Engineer: Which surface of the flagellar secretion chaperone FliS from Paenibacillus does this 94-residue minibinder cover?

Target: MTAPKEQLLLLLYNVAIKACKEAKETIVQKDYGQAHKHLLKAQEVLLELMITLDQNIPISEHLTKLYDYFIDQLIEANVKKDAAPVDQVLTFLIELRDTWAEAAKKARTGGAAVPAATTAAPSAASSASAHG

Starting binder: QIKLFKDGDDGFTPEGQRLADELFDYIMSNKRKIRLAKEGSSSVTPEELKEAKKNLKEVRKKISEAQTELLKKLSSEIAAKGIEKVYNDIFVNN

A model of the two together, with the target as the first chain:
Amino acid sequence: MTAPKEQLLLLLYNVAIKACKEAKETIVQKDYGQAHKHLLKAQEVLLELMITLDQNIPISEHLTKLYDYFIDQLIEANVKKDAAPVDQVLTFLIELRDTWAEAAKKARTGGAAVPAATTAAPSAASSASAHG
Amino acid sequence: QIKLFKDGDDGFTPEGQRLADELFDYIMSNKRKIRLAKEGSSSVTPEELKEAKKNLKEVRKKISEAQTELLKKLSSEIAAKGIEKVYNDIFVNN
């Protein structure tokens, strides 16, 4: 594992996002075996994100509840073979990923002015030295 | 300078996809070894179990540090606003 740790966080979000997209597609196609596989993959990523939170940070309580809610929605989607809860999770995961990407960009620039926006929608600026 | 994500559709570049697959497989491989050992499987030696626990602890530390740094330092205001917006959309405003 040679990627910078901020990239690991963003990579995990995109694993979950892609798994949710694939779960939606396979539910619509009635390929429930593949849907199950994709939903479990997204759940595993969300679990890792939740258990690695530092609980001494006040906002982590809300983030834990968000991850737990997403897991519950993906379980419901799998049980009911319903893509609607997956679509909801997908929408919020994209918002959170974009939030993390903007935060990471600000942290790298050391406090340089960032254009004023109430919700960050930065391009995911990624550079990685892949050595492993 | 590797671009991990495609613009506008949340897809991975080829390198981003490779790294994401490697990361997920790495985590799940170590978790599987720990689970098999707890279930009494003889296919996991004590040394393999010890290594799997170490590997999982190290990658989880990196994920934890990334979340912690972004929540505590210069970026904390941005992260908090985004997280709270999603929380309120789900639990307060429905």

Analyst: A broad, mostly helical one, with hydrophobic patches around target L8, L12, L66 and W100 and charged residues such as E48 and E95. All structures and binding changes here are predictions, not laboratory measurements.

Engineer: The first variant changes the binder's F to I at position 12, Y to L at 26 and E to P at 65. The originals touch target N14, M1 and K5, respectively.

Analyst: Computed binding goes down. I12 and P65 keep those partners, but L26 loses target M1. That loss, or proline straining the second helix, may be responsible.

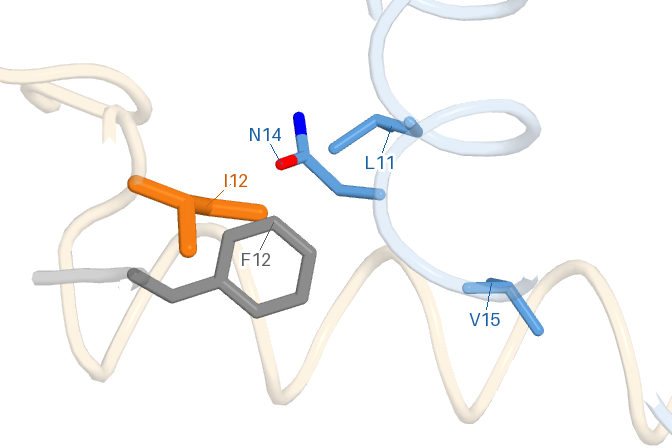
F to I at 12 near target L11, N14 and V15, with the old side chain gray, the new orange and the target blue. Only one of the repeated predictions is pictured each time, with dashes for its possible hydrogen bonds; the text counts only contacts that most of the models share.

Engineer: What about L to M at 23, R to L at 60 and G to N at 82? L23 meets target M1, L8, L11 and L12; R60 pairs with target E48 and touches I51 and T52; G82 grazes target L96 and T99.

Analyst: Computed binding goes down sharply. M23 keeps its partners and N82 meets target T99, but L60 retains only target T52. The lost salt bridge is a plausible cause, though not isolated.

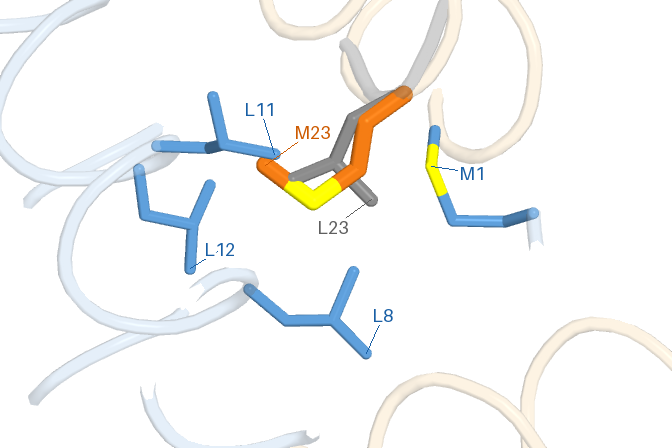
L to M at 23 among target M1, L8, L11 and L12.

Engineer: And S to I at 75, I to V at 83 and K to D at 85? The originals contact target A103, the I59/L63 pair and E95, respectively.

Analyst: Down goes computed binding. V83 keeps both partners, I75 only brushes target I57, and D85 loses the salt bridge. Any of the three could contribute.

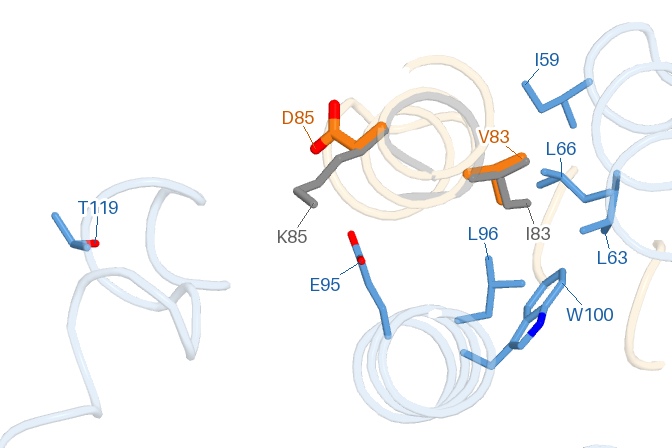
I to V at 83 and K to D at 85, with target I59, L63 and E95.

Engineer: Take L to N at 4, F to V at 12 and F to K at 24. L4 touches target Q7 and L11, F12 target N14, and F24 target V15, K41, E44 and V45.

Analyst: This variant sends computed binding down. N4 loses contact, V12 keeps its partner, and K24 retains only target V15 and K41. Lost hydrophobic packing and repulsion between the lysines may both matter.

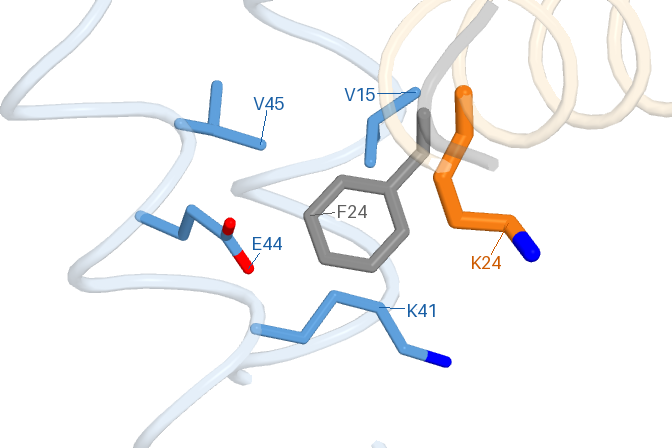
F to K at 24 beside target V15, K41, E44 and V45.

Engineer: What about just I to A at 63, which rests against target L12 and T52?

Analyst: Computed binding goes down. Alanine reaches only target T52, and binder Q67 loses a hydrogen bond to target L49's backbone. The small side chain probably leaves a hydrophobic gap.

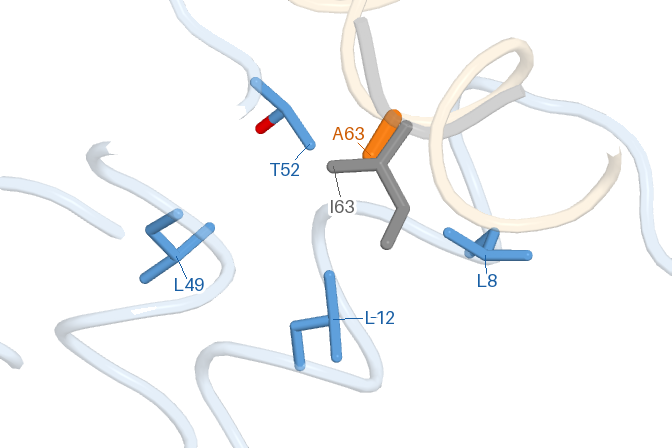
I to A at 63 near target L8, L12, L49 and T52.

Engineer: And Y to E at 87, where the tyrosine lies against target H62, K65 and L66?

Analyst: Computed binding holds about level, although E87 has no lasting contact and binder E84 loses its hydrogen bond to target H62. These contacts appear dispensable.

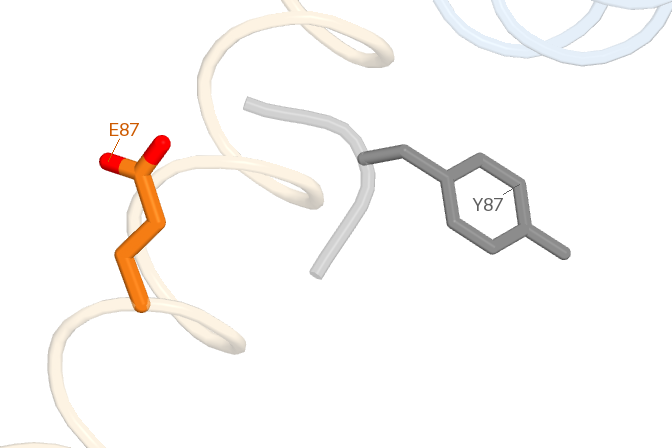
Y to E at 87, with the old binder overlaid on the new pose and no target residue near enough to draw.

Engineer: How about D to W at 10, a loop residue salt-bridged to target K21?

Analyst: There is little change in computed binding. W10 packs against target K21 and makes a backbone hydrogen bond with N14, perhaps offsetting the lost charge pair.

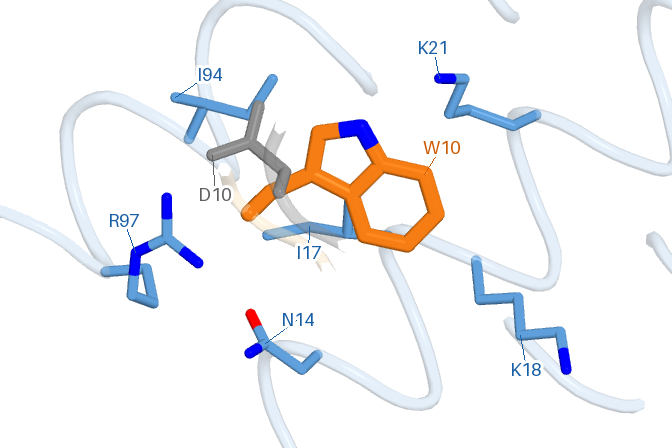
D to W at 10 near target N14 and K21.

Engineer: Consider Q to R at 67, L to F at 74 and I to V at 90. Q67 touches target L9, L53 and W100 and hydrogen-bonds to L49 and T52. L74 skims target K106, G110 and G111; I90 meets target Y69, F70 and F92.

Analyst: Computed binding goes up, making this the current lead. R67 keeps its packing and hydrogen-bonds to target T52's side chain and backbone. F74 reaches target A107, and V90 trades target F70 for L66. The fit may be snugger, but no single change can take credit.

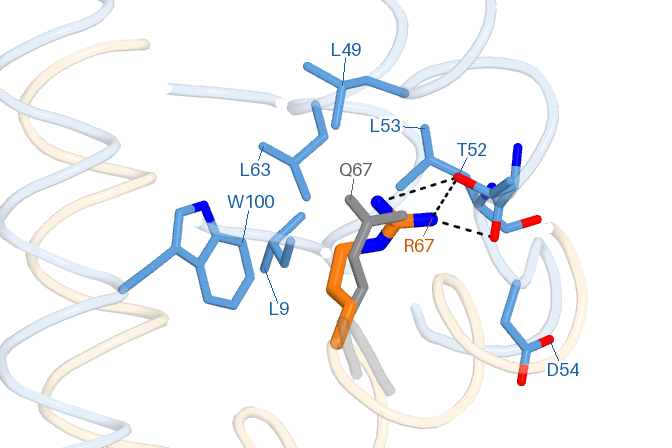
Q to R at 67 among target L9, T52, L53 and W100.

Engineer: On that lead, what about K to H at 72, V to Q at 86 and Y to Q at 87? K72 touches target I57, V86 target L66, F92, E95 and L96, and Y87 target H62, K65 and L66.

Analyst: Computed binding stays much the same. H72 loses contact, while Q86 hydrogen-bonds to target F92's backbone and Q87 to target H62, possibly compensating for reduced packing.

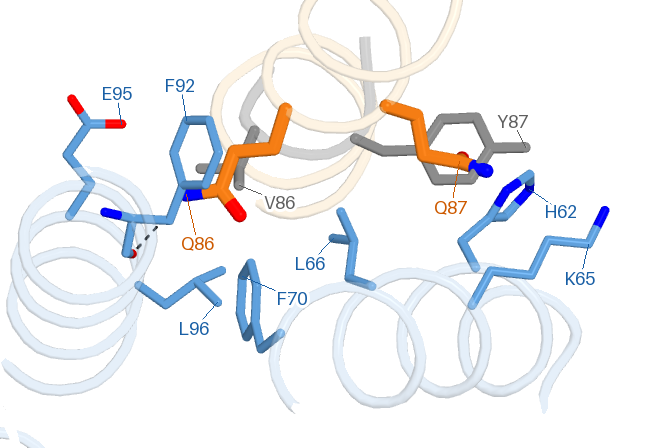
V to Q at 86 and Y to Q at 87, near target H62, L66 and F92.

Engineer: And L to T at 4, F to Y at 12 and K to E at 72? L4 now touches target Q7, L10 and L11, F12 target N14 and I17, and K72 target I57.

Analyst: Computed binding hardly moves. T4 keeps only target Q7 and E72 loses contact, but Y12 gains a hydrogen bond to target R97, which may balance things.

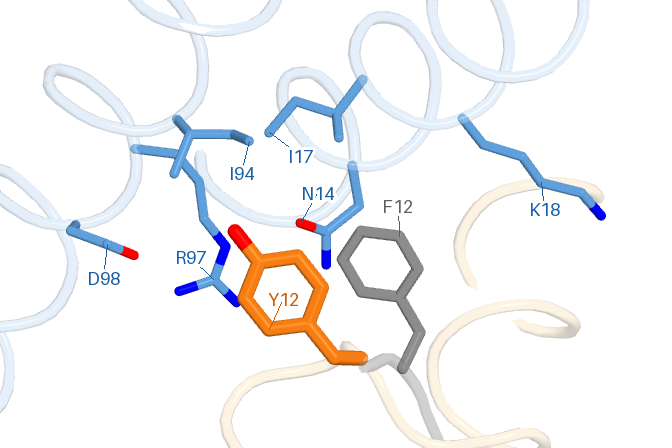
F to Y at 12 near target N14, I17 and R97.

Engineer: What of K to S at 31, T to H at 68 and A to Q at 79? K31 pairs with target E44 and E48, T68 touches target I57, and A79 target W100.

Analyst: These leave computed binding about even. S31 and H68 make only glancing contact, and Q79 meets target I59. K31's salt bridges seem expendable in this combination.

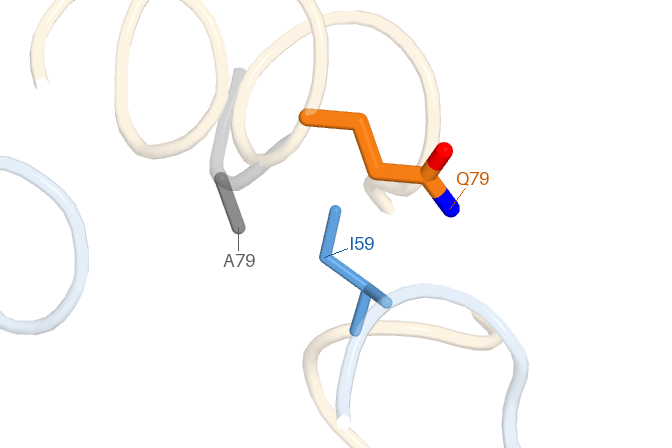
A to Q at 79 beside target I59, with the old binder overlaid on the new pose.

Engineer: And E to N at 22, which just brushes target M1 and T2?

Analyst: No real shift in computed binding. N22 has no consistent contact, and there was probably little to lose.

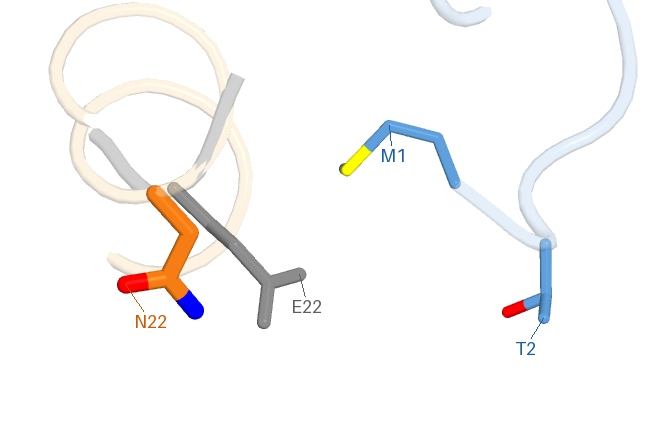
E to N at 22 near target M1 and T2.

Engineer: What about K to D at 85 alone? The lysine pairs with target E95.

Analyst: Computed binding is essentially unchanged despite losing that bridge. This suggests positions 75 or 83 mattered more in the earlier decline, although the lead differs now.

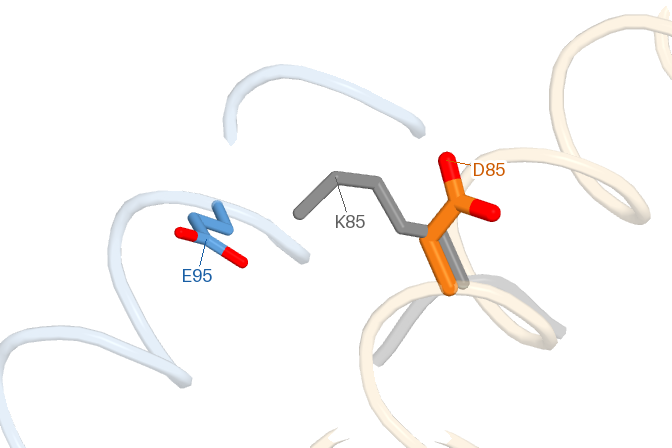
K to D at 85 near target E95.

Engineer: And Q to N at 1, which touches target Q7?

Analyst: Computed binding remains similar. The shorter N1 loses that contact, which probably contributes little at the chain's tip.

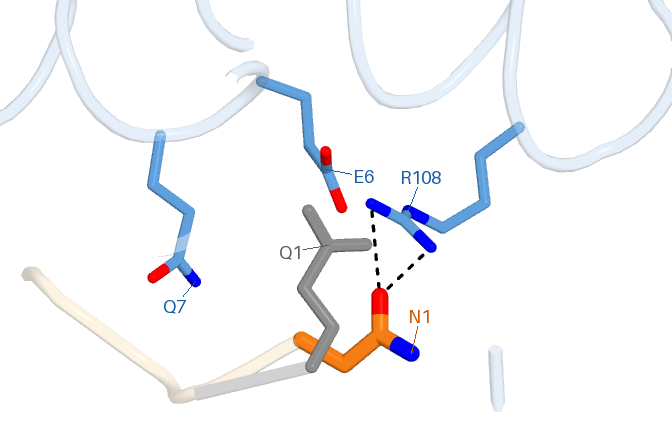
Q to N at 1 near target E6 and Q7.

Engineer: How about I to L at 2, F to Y at 24 and R back to Q at 67? I2 makes a backbone hydrogen bond with target Q7, F24 covers target V15, K41, E44 and V45, and R67 sits against target L9, T52, L53 and W100.

Analyst: Computed binding comes out roughly equal. L2 only grazes target Q7, Y24 loses target E44, and Q67 regains its bond to target L49. Arginine therefore seems unnecessary for the earlier gain, though the accompanying changes blur that.

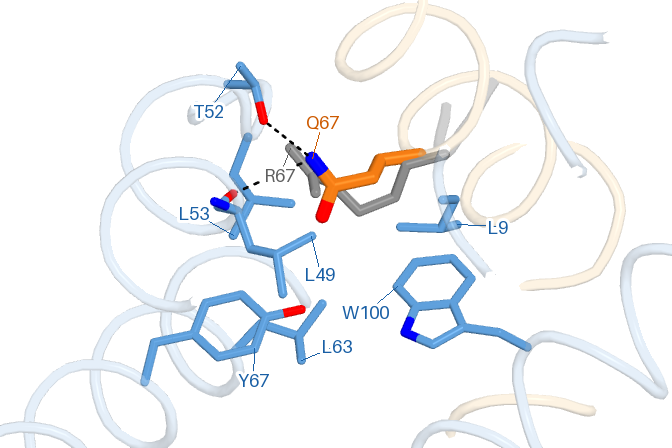
R to Q at 67 near target L49, T52 and W100.

Engineer: And A to K at 80, which makes slight contact with target I59?

Analyst: Computed binding goes up, and this becomes the current lead. K80 has no persistent target partner, so the contacts don't explain the gain.

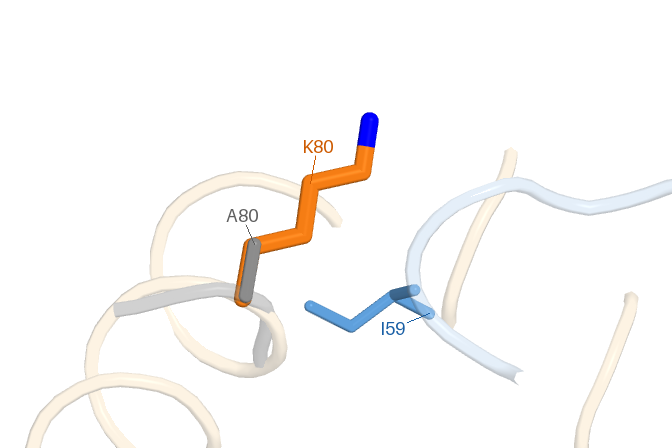
A to K at 80 near target I59.

Engineer: From there, what about F to Y at 24, S to K at 42 and E to Q at 84? F24 covers the same four residues, S42 has no regular partner, and E84 touches target I59 and hydrogen-bonds to H62.

Analyst: Computed binding is about the same. Y24 again loses target E44, K42 makes no stable contact, and Q84 keeps the hydrogen bond. Preserving the ring and that bond may suffice.

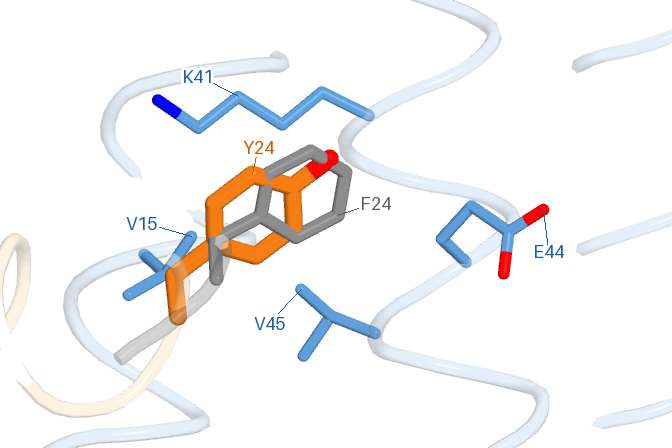
F to Y at 24 beside target V15, K41, E44 and V45.

Engineer: Which design is best overall?

Analyst: The one carrying R67, F74, K80 and V90, with computed binding far above the start.

Final binder: QIKLFKDGDDGFTPEGQRLADELFDYIMSNKRKIRLAKEGSSSVTPEELKEAKKNLKEVRKKISEARTELLKKFSSEIAKKGIEKVYNDVFVNN

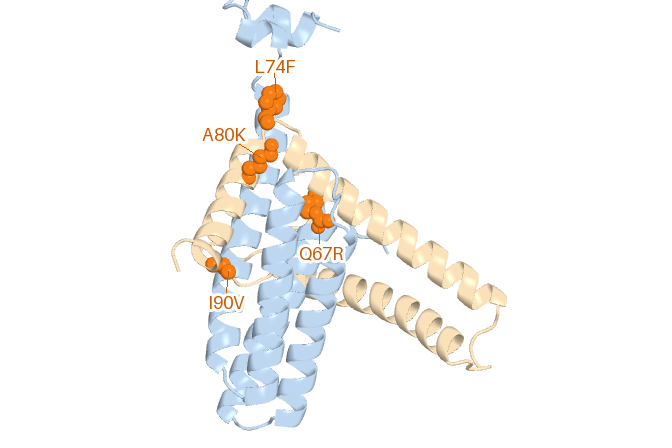
The final complex, with the target pale blue, the binder pale orange and changed side chains as orange spheres.

Engineer: So what does this target want?

Analyst: The predictions favor a bulky hydrophobic residue at binder position 63, against target L8 and L12; that is the clearest lesson. They also favor F74, V90 and R or Q at 67 as a set, plus K80. Binder L23, L70, L71 and I83 supply further hydrophobic packing in the models.

Less certainly, keep an aromatic ring at 24 and arginine at 60, facing target E48. Binder positions 1, 10, 22, 85 and 87 tolerate the changes tried. Avoid alanine at 63, and be wary of lysine at 24, leucine at 60 and proline at 65, each seen only alongside other changes when computed binding goes down.